# Substitutions in a helical minibinder against a flavodoxin-like protein

The target is a flavodoxin-like domain-containing protein from Actinomycetota, possibly a single domain of it.

Target sequence: MNVVVVYESRTGTTREAAELIGGAARRAGADVHVFPIEHIELKPLAEADMVFVGSWVDGLFFFGQRPGGARKIWALPAIDRKRMSVFCTYAKNPGKTLRKMAGILEAKGAEVVEEQAFHRKRLDVGLDAYVADALAAVPVAGSGNRA

Starting binder, 74 residues: DDDDEAELRALFERAERSRQRVAARFLRKLERAADADPADRAELYEEFALFLEGYYLQLELFYRAFEEERRRRR

The predicted pose of the binder on its target:
Amino acid sequence: MNVVVVYESRTGTTREAAELIGGAARRAGADVHVFPIEHIELKPLAEADMVFVGSWVDGLFFFGQRPGGARKIWALPAIDRKRMSVFCTYAKNPGKTLRKMAGILEAKGAEVVEEQAFHRKRLDVGLDAYVADALAAVPVAGSGNRA
Amino acid sequence: DDDDEAELRALFERAERSRQRVAARFLRKLERAADADPADRAELYEEFALFLEGYYLQLELFYRAFEEERRRRR
């Protein structure tokens, strides 16, 4: 199983979450590549069975929450029909950030199967379950038992 | 090698078809939003601007990938 984790990070917190997600996927037996969006390698992306897309929450305390670096998420190429999972990191309130990220990817034709927000001080809470659920969405009959 | 360049070209063509579909959908949404609530229209314009900025970055990603392949082949 090929997994790509791609992220946009301002202060390093989203990068840390991406690396933890990559580690959990590797422990589950996947071949994993982790990239910042601006340095993504196109062949691993094209070959991936699951792509995790992560960003930070941009916005004011009470309103305007949105994915940081949304223009970079729009830039992701050749993701039609790709299975994806979105995550974000937040300080106070993730707002509609995950829905906005998924909306971009779905408009480009991707199938978003899992969404998870991670509090910046508790990146581990829910992470293993999120990764397990995302990887379980990859078809097992097509990859798990072949003669 | 040669297979990598062909794969890269196929990825580019696929990405261009996807971009064209998305752009067409955005333009139709903008046309239909002429009478929509001002806040909804403003959000749609912002998304369209971000989509256009993203296309520029996508072209840069492909340009770098093709340049790297050319350098490997000498």

The site spans helices and loops around target residues 37–46, 70–80 and 107–109, mixing hydrophobic and charged side chains. Two binder helices face it. All structures here are predicted, and every binding outcome is computed from them rather than measured.

## 1. Val22Tyr and Glu53Tyr

In the starting design, our initial lead, Val22 on helix 1 touches target Trp74 and Lys108, while Glu53 on helix 2 meets target Arg71. The variant is predicted to bind far less tightly. No reliable complex emerges, so crowding by the tyrosines is only a guess.

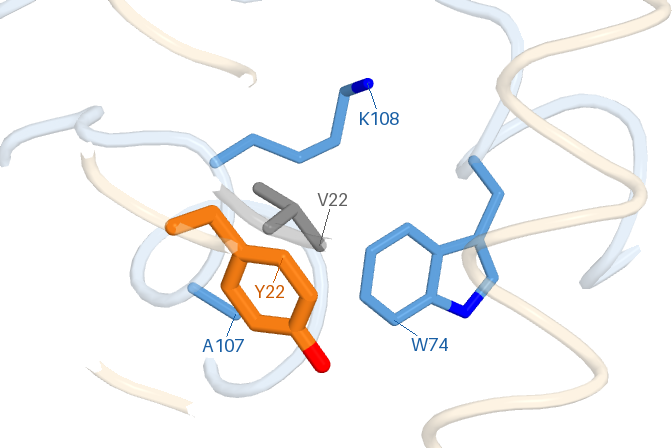
Val22Tyr, with the old side chain gray, the new one orange, and target Trp74, Ala107 and Lys108 blue. Here and below, any dashes link polar atoms that lie close in one sampled model; the description keeps to bonds found in a majority of the models.

## 2. Phe51Ile and Phe62Leu

On helix 2, Phe51 rests against target Trp74, and Phe62 against target Leu42 and Pro77. Relative to the current lead, the substitutions are predicted to disfavor complex formation. Ile51 keeps Trp74, but Leu62 keeps only Pro77. The smaller side chains may cover these hydrophobic patches less fully.

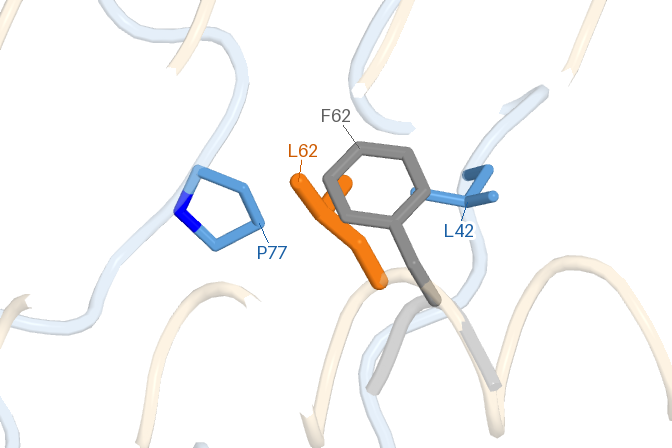
Phe62Leu beside target Leu42 and Pro77.

## 3. Glu7Tyr and Leu57Glu

Glu7 on helix 1 grazes target Lys43; Leu57 on helix 2 lies along target Arg71 and Lys72. The variant is expected to be an inferior binder. Tyr7 contacts Lys43, and Glu57 forms a salt bridge with Arg71 but leaves Lys72. The ion pair may not repay the lost nonpolar packing.

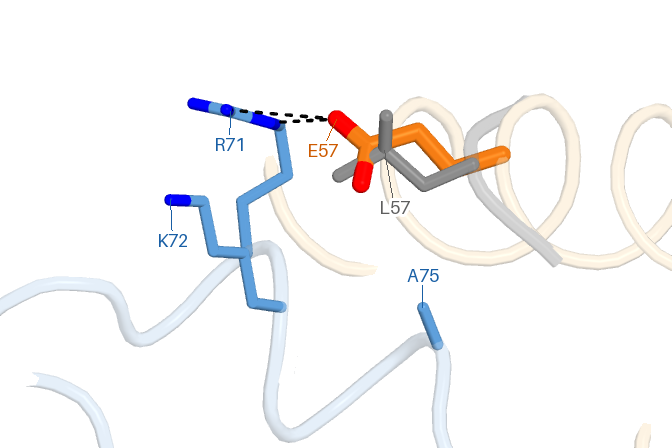
Leu57Glu beside target Arg71, Lys72 and Ala75.

## 4. Glu43Arg and Leu57Glu

Glu43 on helix 2 has no lasting target contact, while Leu57 touches target Arg71 and Lys72. Predicted recognition is much poorer, and the binder cannot be placed reliably. Both Glu57 variants fall behind, suggesting a preference for leucine, though neither isolates it.

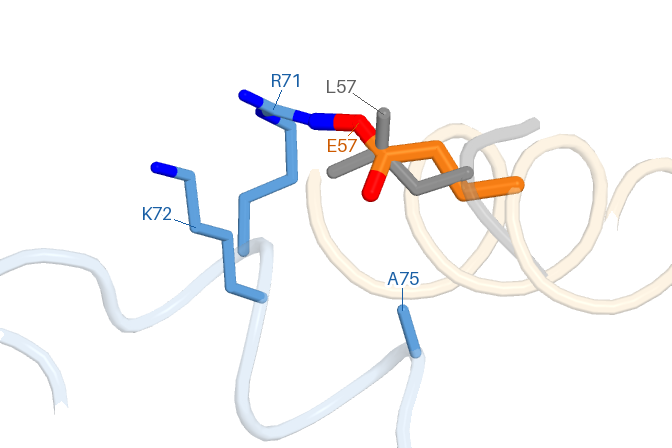
Leu57Glu with target Arg71, Lys72 and Ala75.

## 5. Phe51Ser and Leu61Arg

Phe51 contacts target Trp74, and Leu61, further along helix 2, contacts target Ile40. Modelled association deteriorates sharply. Ser51 still meets Trp74, but Arg61 only skims the surface, and binder Gln58 loses its hydrogen bond to the backbone of target Ala75. Polar replacements probably suit these hydrophobic patches poorly.

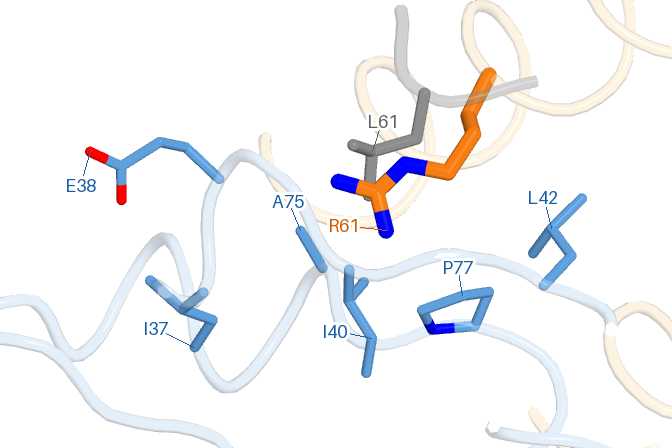
Leu61Arg near target Ile37, Ile40, Leu42 and Pro77.

## 6. Leu50Phe and Leu61Arg

Leu50 on helix 2 brushes target Ala70, Arg71 and Trp74; Leu61 sits against target Ile40. The computed advantage goes to the current lead, by a wide margin. Without a dependable structure the cause is unclear, although Arg61 is now common to two large losses.

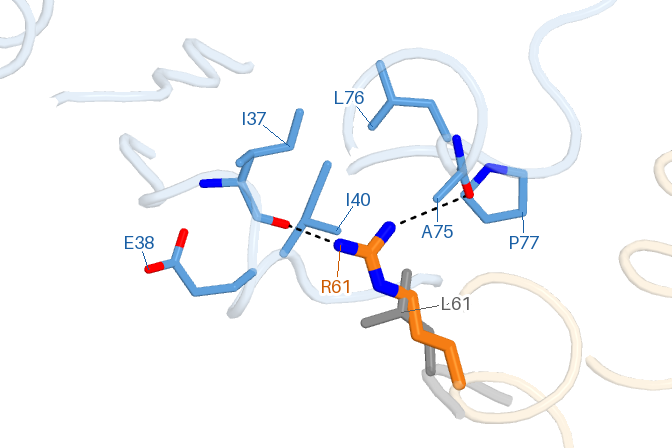
Leu61Arg near target Ile37, Ile40, Ala75 and Leu76.

## 7. Arg32Ala and Leu61Trp

Arg32 on helix 1 makes no persistent target contact, and Leu61 touches target Ile40. This variant is predicted to bind more tightly and becomes the current lead, carrying both substitutions forward.

Trp61 keeps Ile40 and adds target Ile37, Lys72, Ala75 and Leu76, while Ala32 stays out of the interface. The broad indole ring plausibly helps by covering more nonpolar surface, but the two substitutions are not tested separately.

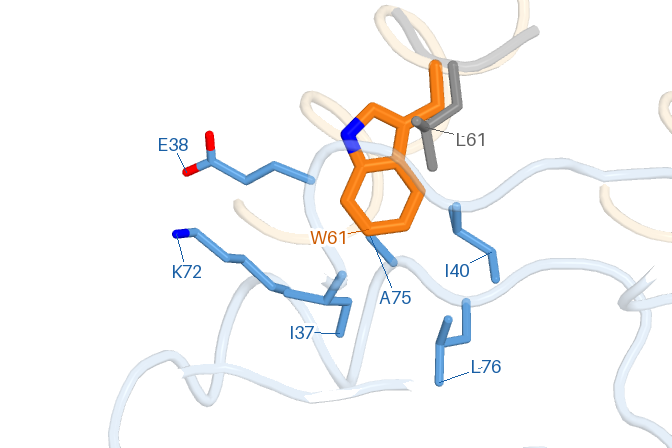
Leu61Trp among target Ile37, Ile40, Lys72, Ala75 and Leu76.

## 8. Glu7Arg and Leu11Gly

In the current lead, Glu7 pairs with target Lys43, and Leu11, a turn along helix 1, touches target Leu42 and Ala46. The substitutions are predicted to strongly disfavor complex formation. Arg7 puts a like charge near Lys43, and Gly11 loses contact. Repulsion, lost packing and glycine's low helix propensity could all contribute.

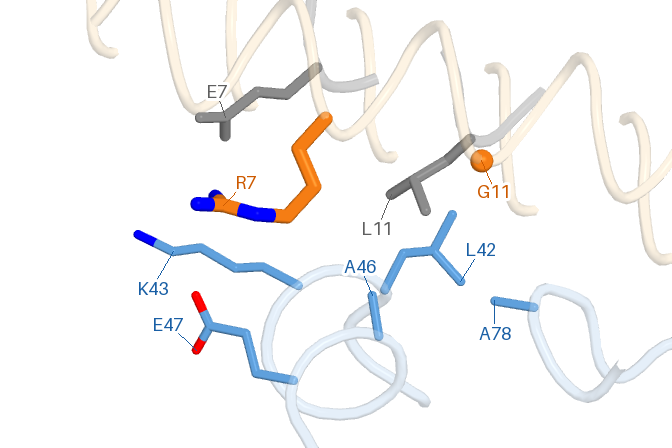
Leu11Gly and Glu7Arg beside target Leu42, Lys43 and Ala46.

## 9. Leu50Val and Trp61Tyr

Leu50 now leans on target Arg71, and Trp61 spans the patch around target Ile40. The variant is expected to be a far inferior binder. Val50 touches target Ala70 and Arg71. Tyr61 hydrogen-bonds to the backbone of target Ile37 but gives up target Lys72 and Leu76. A hydroxyl may be costly in this largely nonpolar setting, and valine may weaken the helix.

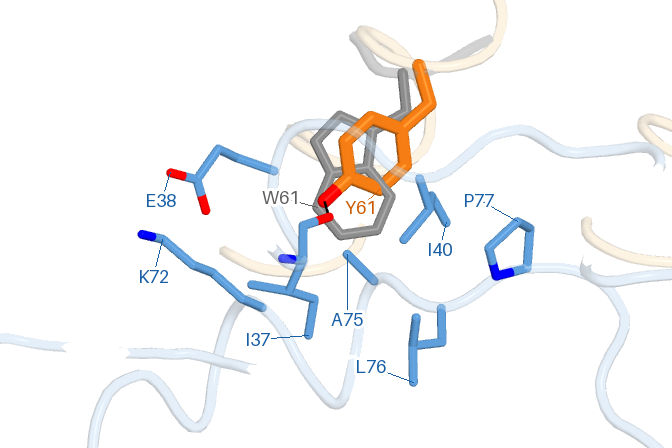
Trp61Tyr among target Ile37, Glu38, Ile40 and Leu76.

## 10. Ala15Tyr and Arg25Leu

On helix 1, Ala15 touches target Pro77, and Arg25 hydrogen-bonds to the backbone of target Ala107. Predicted recognition is much poorer. Leu25 loses that bond. Tyr15 adds target Ile79, but binder Arg14 and Gln58 lose contacts, hinting that the bulky ring disturbs the surrounding fit.

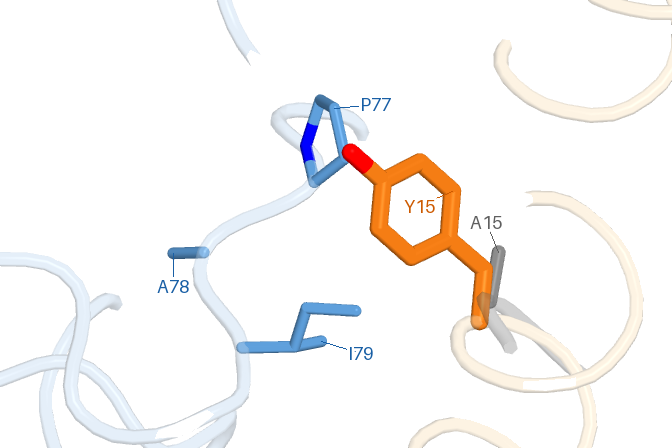
Ala15Tyr beside target Pro77, Ala78 and Ile79.

## 11. Leu50Trp and Phe62Gln

Leu50 meets target Arg71, while Phe62 covers target Leu42 and Pro77. Modelled association deteriorates greatly, leaving no trustworthy arrangement to inspect. Extra bulk at 50 and polarity at 62 are both possible causes.

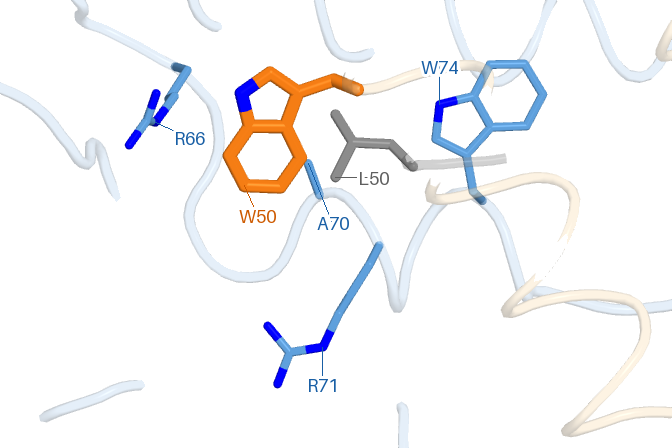
Leu50Trp near target Ala70, Arg71 and Trp74.

## 12. Trp61Val and Phe62Ile

Trp61 covers the patch around target Ile40, and Phe62 touches target Leu42 and Pro77. Predicted binding is about tied, so the current lead stays.

Both new residues contact only Pro77. Elsewhere, binder Gln58 gains target Leu76, while binder Ala65 and Glu69 engage target Leu42. A resettling of the helix may compensate, so aromatic rings here do not appear essential.

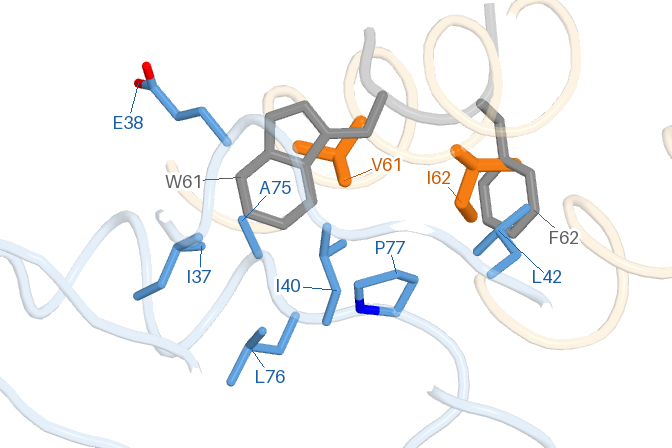
Trp61Val and Phe62Ile near target Ile40, Leu42 and Pro77.

## 13. Phe26Tyr and Phe51Trp

Phe26 and Phe51, one from each helix, both contact target Trp74. The variant is predicted to bind far less tightly than the current lead. Trp51 maintains contact, but Tyr26 hardly reaches Trp74. This aromatic cluster may have little room for a larger ring or an added hydroxyl.

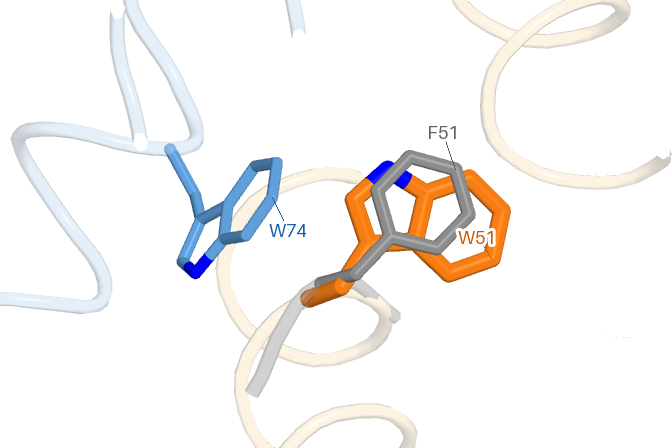
Phe51Trp beside target Trp74.

## 14. Ala15Ser and Ser18Glu

Ala15 rests on target Pro77, and Ser18, a turn along helix 1, grazes target Lys108. The substitutions are predicted to favor complex formation, and both enter the current lead.

Ser15 adds target Ala78. Glu18 hydrogen-bonds to the backbone of target Ala78, Ile79 and Asp80 and forms a salt bridge with Lys108. Binder Arg21 replaces Arg14 as Asp80's partner, while binder Glu7 loses its salt bridge. A carboxylate suits backbone amides beside a lysine, which likely helps, although Ser15 may share the credit.

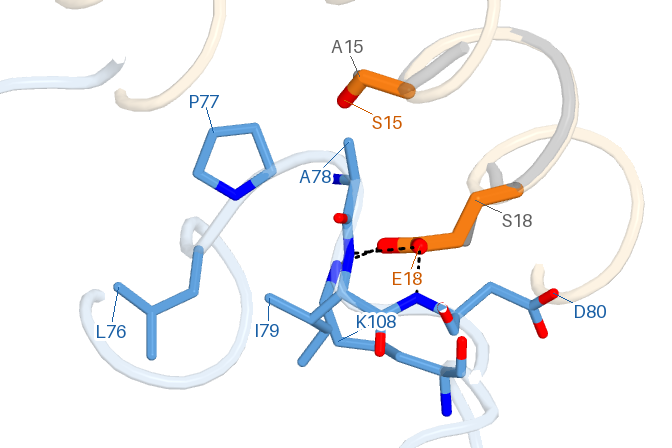
Ser18Glu and Ala15Ser with target Pro77, Ala78, Ile79, Asp80 and Lys108.

## 15. Leu11Gln and Ala65Lys

Leu11 contacts target Leu42, Ala46 and Ala78; Ala65 on helix 2 just reaches Leu42. The variant is expected to be a far inferior binder. Lys65 gains a salt bridge with target Glu41, but Gln11 loses Ala46, and binder Asp4 and Ser15 lose contacts. A polar residue at 11 may unseat this end of helix 1.

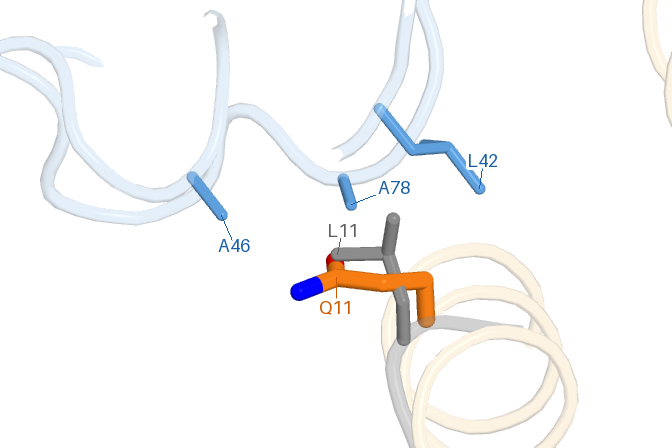
Leu11Gln beside target Leu42, Ala46 and Ala78.

## 16. Glu18Val and Phe26Ile

Glu18 engages the target's Ala78–Asp80 backbone and Lys108, while Phe26 touches target Trp74. Predicted recognition is poorer. Val18 touches Asp80 and Lys108, but its side chain offers neither hydrogen bonds nor charge, and Ile26 loses Trp74. Either loss could explain the decline.

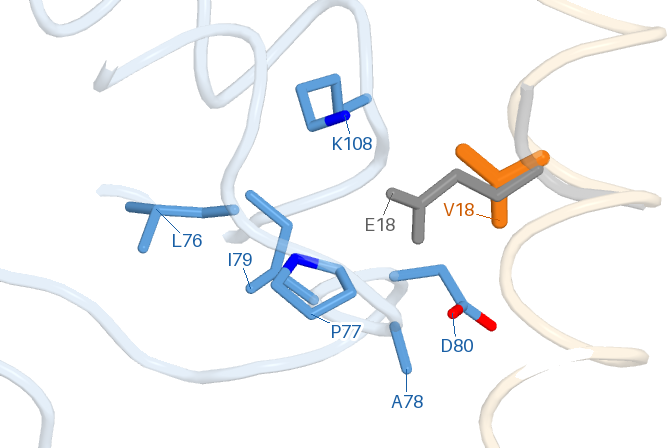
Glu18Val with target Ala78, Ile79, Asp80 and Lys108.

## The final design

Variant 14 is the best overall, carrying Ala15Ser, Ser18Glu, Arg32Ala and Leu61Trp. It is predicted to bind far better than the start, with a confidently modelled interface.

Final sequence: DDDDEAELRALFERSERERQRVAARFLRKLEAAADADPADRAELYEEFALFLEGYYLQLEWFYRAFEEERRRRR

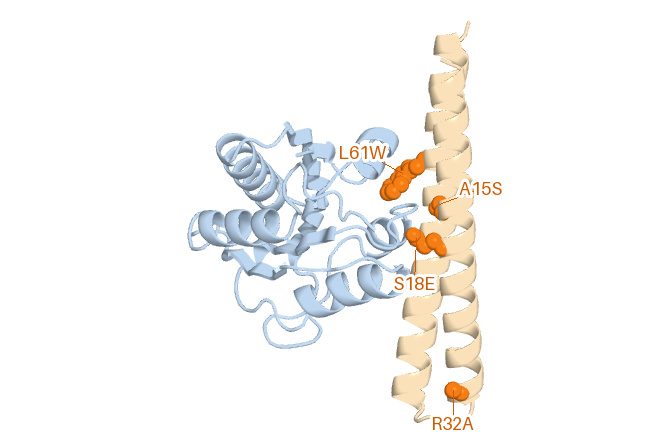
The final complex, with the target pale blue, the binder pale orange, and side chains that differ from the start as orange spheres.

## What this target wants

Because substitutions come in pairs, preferences at single positions are inferences. On binder helix 1, the predictions favor hydrophobic Leu11 against target Leu42 and Ala46, a small residue at 15 beside target Pro77, and glutamate at 18 for the target's Ala78–Asp80 backbone and Lys108. Binder Val22, Phe26 and Phe51 form the preferred nonpolar cluster around target Trp74.

On helix 2, they favor leucine at 57, with Gln58 hydrogen-bonding to the target backbone, and hydrophobic residues at 61 and 62. Tryptophan with phenylalanine serves there, and valine with isoleucine does about as well.

The predictions disfavor variants with glycine or glutamine at 11, arginine or tyrosine at 61, extra bulk near target Trp74, or positive charge beside target Lys43. New salt bridges do not appear to repay lost hydrophobic packing.